User: The target is dihydrolipoamide acyltransferase from Bacteroidales, possibly just one domain of it.

Target sequence: MNINDISVKKYTVADKDSAVNLGSGGLNVFGTPALVAKMEQTALEMVRPDLDANSDTVGIEINVKHVKATAIGKTVTVEAKIVNIDGRKICFEITATDEAGDVIGTAYHERFVVDKQRFMSKLQ

Starting minibinder: RTVIARLKIKGELNRARYSIDEDVDDDGLSAEEIAAALLERAKRHFKNAPGNGDFEIVSIEVRDQ

Predicted structure:
């Protein structure tokens, strides 16, 4: 993986992704927690193939702006770009757009590479 | 399916990945068309666009998922 690598992934906004079903709001629209989850998923899946089987990444920071509502049933395109790699820390800039090409959200995101077994053993 | 384009921009090798979630219909684009679109997206991240000769798709890989 390299700085300036990108990943683009399209998602359908499902009923399970609504603010009502997530408990994050009272309107039947794409919920911010679901947008955050899809942003994380895009960054996670982007880098996972470059890791050995014993490793994965954990999210350690996400700063999100959700700036446009999206109806259930529409598609969202998420683009993640690697903007820095500092040891085991991978830093991303992430943009989500709707079918009209309008920005619906942006994020700065950091993930940390961990050994899965060692990470889980420390959760006491 | 997943499309992976290896790009060369200003002599550096970069990778651009395109995928869809399982519920998304991806009709109408070839792997080559997707790779060209990925290259245009990658270009937009540069404050000064690469020169015409600094910019190419090195390889295209398609993975069935």

Reply: Every structure and outcome here is a computed prediction, untested by experiment.

User: Binder R15, on the second strand, makes backbone hydrogen bonds to target D5 and I6 and a salt bridge to D50. What happens to predicted affinity with R15->K?

Reply: It falls sharply, and no reliable pose emerges. Lysine keeps the charge, so this design may depend on arginine's reach or broader hydrogen bonding.

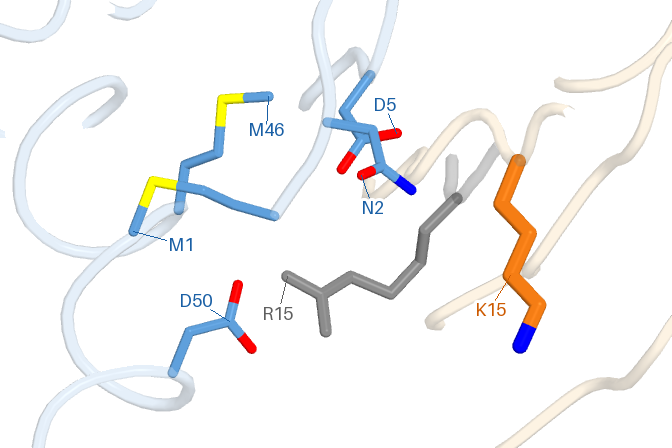
R15->K near target D5 and D50, with the old side chain gray, the new one orange and target residues blue. In every panel, a dashed line is a polar contact in that particular model; some don't hold up in repeat predictions, and the text doesn't count them.

User: Binder R17 pairs backbones with target I6 and V8 and rests against S7. In the following loop, D21 bonds to target K10's backbone and contacts K9 and Y11, while V24 contacts K10 and Y11. Would R17->S/D21->Y/V24->Q leave binding unaffected?

Reply: No, predicted binding drops steeply, with no dependable placement. Lost packing along the target strand could be responsible, but no single edit can be blamed.

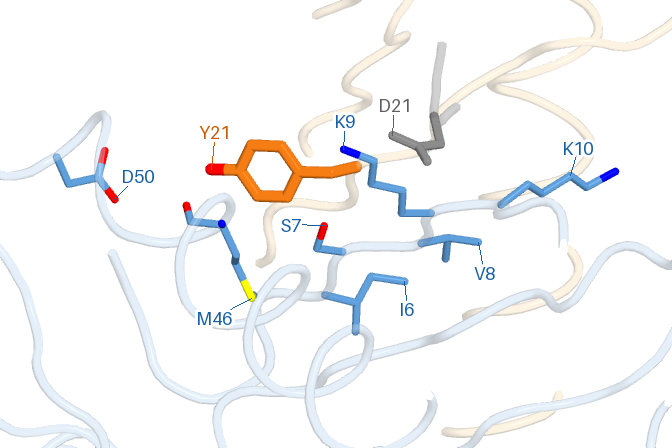
D21->Y with target V8, K9 and K10.

User: Binder R15 bridges to target D50, I20 grazes K9 and K10, and D23 grazes T12. Where does R15->W/I20->M/D23->S land relative to the starting design?

Reply: Far below it, without a convincing predicted complex. Tryptophan cannot form the salt bridge, though the other edits may also contribute.

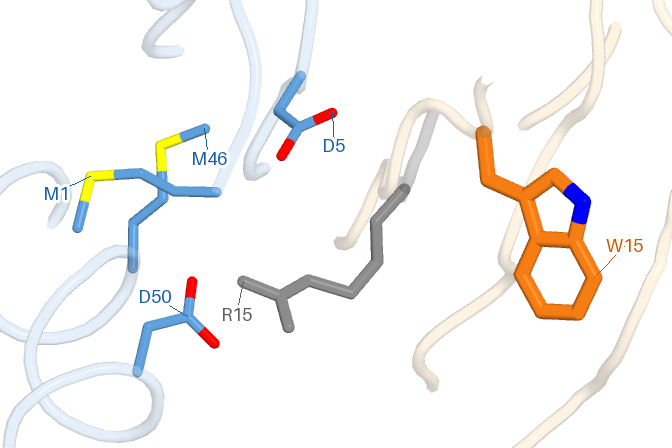
R15->W with target D5, M46 and D50.

User: Tell me if D21->S alone compromises binding, given that binder residue's contacts with target K9, K10 and Y11.

Reply: Yes, predicted binding suffers badly. The binder docks differently, with S21 pairing to target V8's backbone instead of K10's. Aspartate may help keep the strands in register.

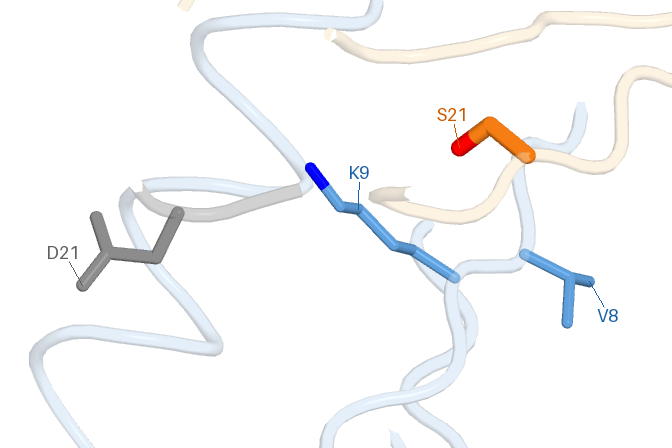
D21->S with target V8 and K9.

User: What does D21->E do to affinity, keeping the binder's negative charge beside target K9 and K10?

Reply: Predicted affinity falls sharply, and the pose becomes uncertain. With serine also faring poorly, the loop probably needs aspartate's combination of short length and charge.

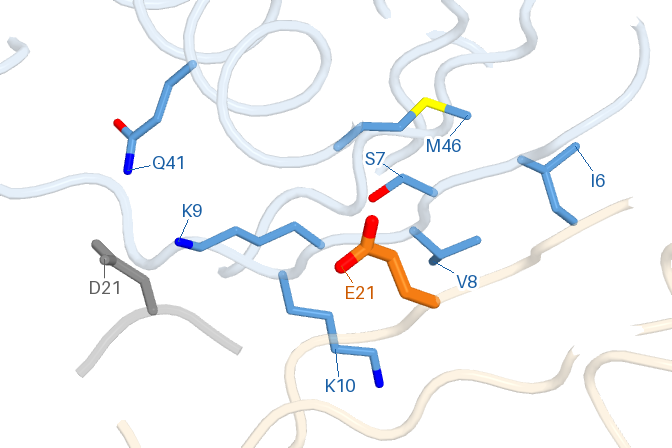
D21->E with target V8, K9 and K10.

User: R41, on the binder's helix, lies against target V8 and forms a salt bridge with E79. Is binding indifferent to R41->E?

Reply: No, it is predicted to drop greatly, with no trustworthy pose. Reversing the charge likely turns attraction to E79 into repulsion.

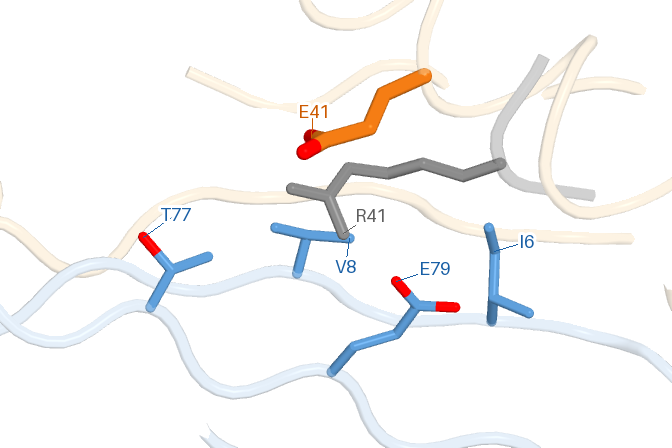
R41->E with target I6, V8 and E79.

User: Next on that helix, A42 just brushes target I6. Where does A42->V land?

Reply: Far below the starting design, and the prediction settles on no clear arrangement. Branched valine may crowd the space by I6 or suit the helix less well.

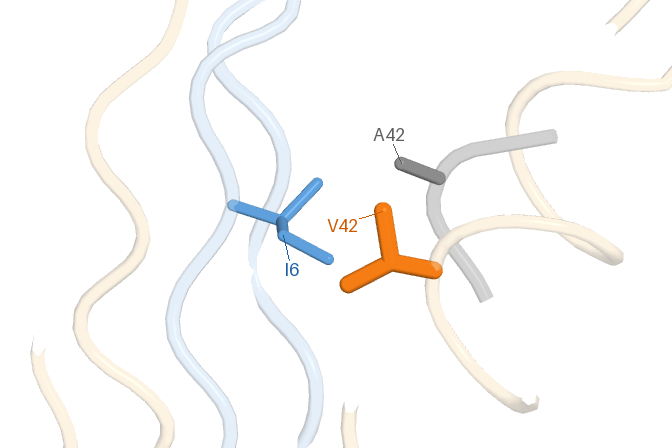
A42->V with target I6.

User: Binder R44, also helical, has no lasting target contact. Does R44->K compromise binding?

Reply: Yes, severely in the prediction, which offers no reliable pose. Interface contacts don't explain this.

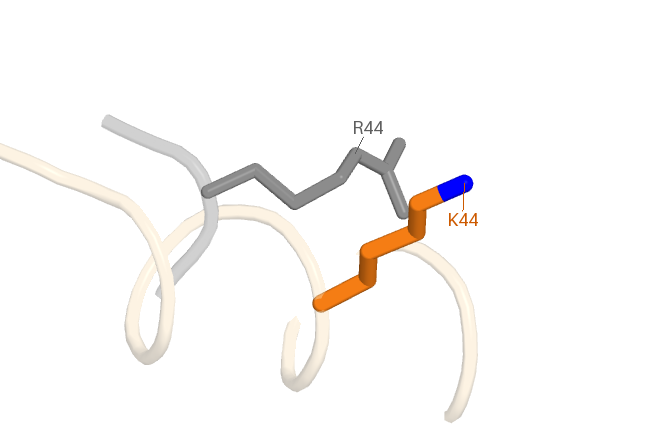
R44->K, with no target residue close enough to draw.

User: I20, on the binder's second strand, lightly touches target K9 and K10. What happens to affinity with I20->V?

Reply: Predicted affinity rises, making this the current lead. V20 has the same faint contacts, so they don't account for the gain. The smaller side chain may sit better within the binder.

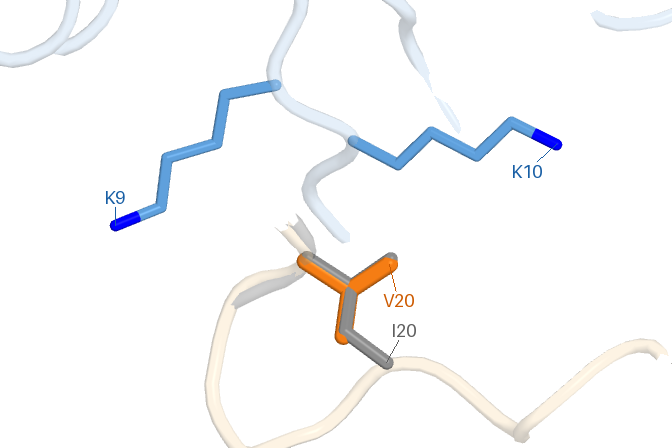
I20->V with target K9 and K10.

User: With V20 in place, binder R15 still holds target D5, I6 and D50. Would R15->K now leave binding unaffected?

Reply: No, modelled binding drops far below the current lead. K15 only skims D5, losing the backbone bonds and salt bridge, and binder N14 loses its packing on target N4. This end of the strand seems easily dislodged.

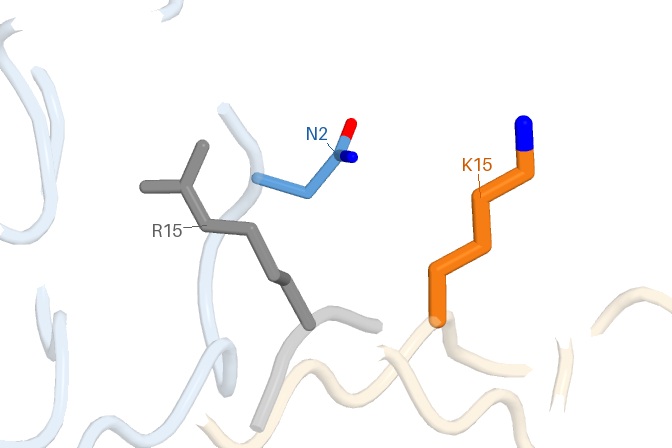
R15->K with target N2.

User: Binder A16 sits against target I6, A42 grazes it, and V24 contacts K10 and Y11. Where does A16->M/V24->N/A42->V land relative to the current lead?

Reply: Far below it, with no credible predicted pose. A42->V was already harmful alone in the starting design, so the other two edits cannot be judged.

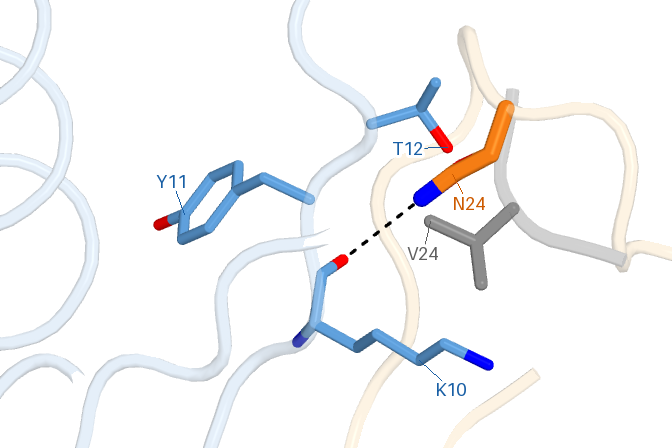
V24->N with target K10, Y11 and T12.

User: N14, on the binder's second strand, hydrogen-bonds to target D5 and the I3 backbone and leans on N4. Tell me if N14->L compromises binding.

Reply: It doesn't; predicted binding strengthens, and this becomes the current lead. L14 keeps only the packing on N4. Binder E12 gains a hydrogen bond to target N4, and R15 a salt bridge to D5. Binder L13 loses its backbone bond to target N2, and D27 its salt bridge to K10. Leucine favors strands more than asparagine does, which may steady this end.

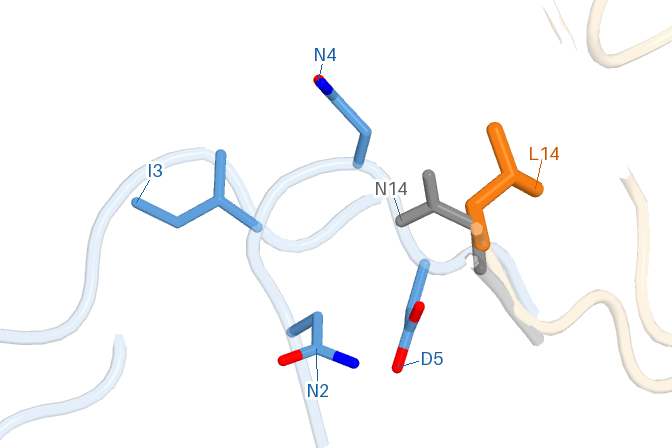
N14->L with target N2, I3, N4 and D5.

User: Binder R15 now bridges to both target D5 and D50, alongside its backbone bonds. What does R15->K do to affinity here?

Reply: Predicted affinity holds steady, and the current lead stays. K15 keeps the backbone bonds and the D50 bridge but not the D5 bridge, while binder D27 regains target K10. L14 apparently makes the design tolerant of this previously damaging edit.

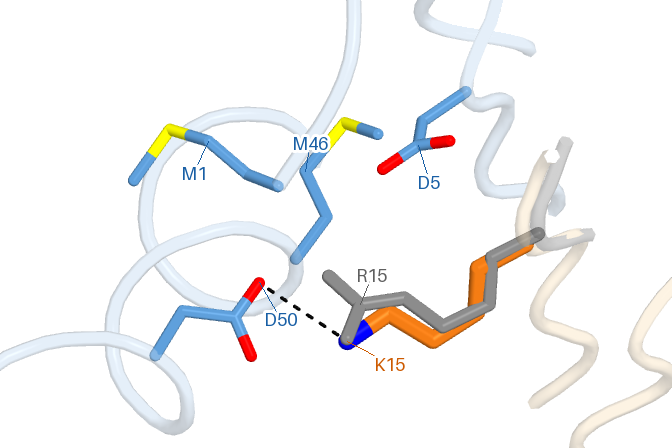
R15->K with target D5, M46 and D50.

User: Is it true that R15->I, removing the binder's charge facing target D5 and D50, would leave binding unaffected?

Reply: Yes, predicted binding is essentially unaffected, so the current lead keeps R15. I15 loses both salt bridges but retains the backbone bonds to D5 and I6. With L14 present, strand pairing seems to matter more here than charge.

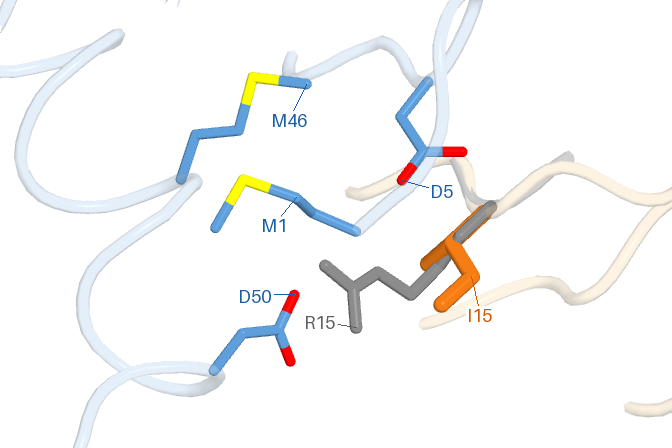
R15->I with target D5, M46 and D50.

User: Binder R17 pairs with target I6 and V8 and lies against S7 and M46. Where does R17->K land?

Reply: On par with the current lead in the prediction, and it isn't kept. K17 preserves the pairing and S7 contact, trading M46 packing for a hydrogen bond to target E45's backbone. Either long, basic side chain seems to fit.

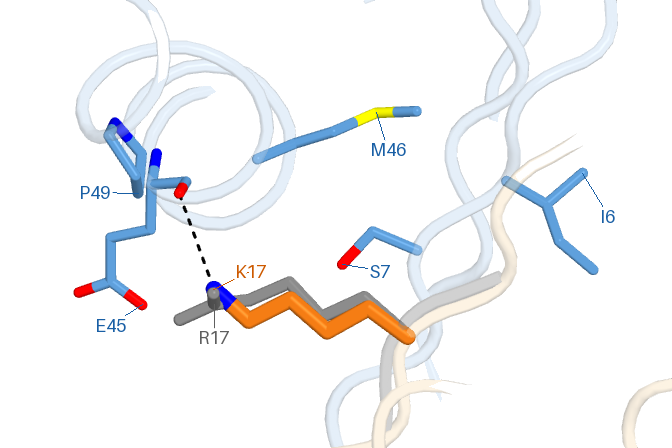
R17->K with target S7, E45 and M46.

User: Binder E12 hydrogen-bonds to target N4, R15 bridges to D5 and D50, and F55, on the third strand, has no persistent target contact. Does E12->I/R15->K/F55->A compromise binding?

Reply: No, it strengthens predicted binding and becomes the current lead. I12 only brushes N4, K15 keeps its backbone bonds and the D50 bridge, and A55 stays clear of the target. Binder R41 adds packing on target I6 and E79, perhaps because the helix settles differently. R15->K alone was neutral, which points toward the other edits or the combination, without isolating a cause.

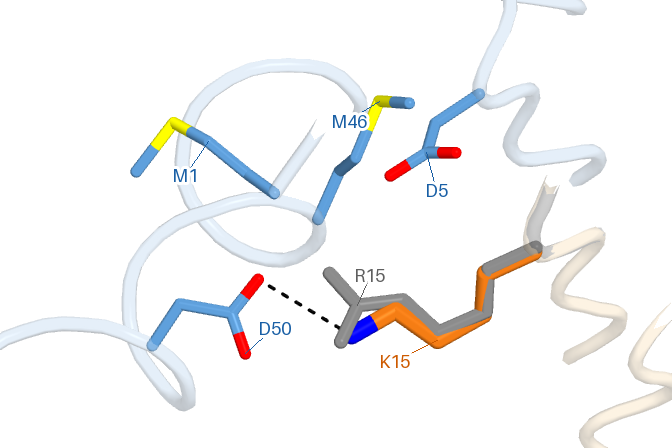
R15->K with target D5, M46 and D50.

User: Which design is best overall, and what does this target want from a binder?

Reply: The best carries E12->I/N14->L/R15->K/I20->V/F55->A. It is predicted to bind far better than the start, with a confidently modelled interface.

Final sequence: RTVIARLKIKGILLKARYSVDEDVDDDGLSAEEIAAALLERAKRHFKNAPGNGDAEIVSIEVRDQ

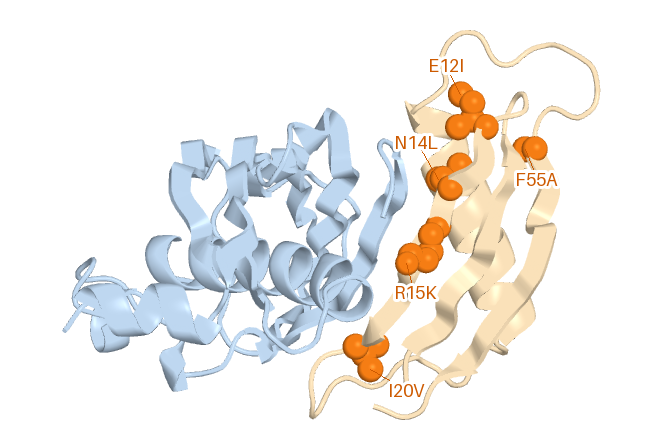
The whole final complex, with the target pale blue, the binder pale orange and side chains differing from the start as orange spheres.

The predictions favor a binder strand whose positions 15, 17, 19 and 21 pair backbones with the target from D5 to K10. Binder A16, Y18, V24 and L38 add nonpolar packing on target I6, V8, K10 and Y11, though none is tested alone. On the binder's helix, positively charged R41 meets target E79, as does H45 through a hydrogen bond.

Along the strand, they favor leucine at 14 against target N4, valine at 20 and aspartate at 21. Position 17 accepts arginine or lysine. Position 15 accepts arginine, lysine or isoleucine once L14 is present, but lysine fares badly without it. Judging by the starting design, the edits to avoid are serine or glutamate at 21, a negative charge at 41, valine at 42 and, for unclear reasons, lysine at 44.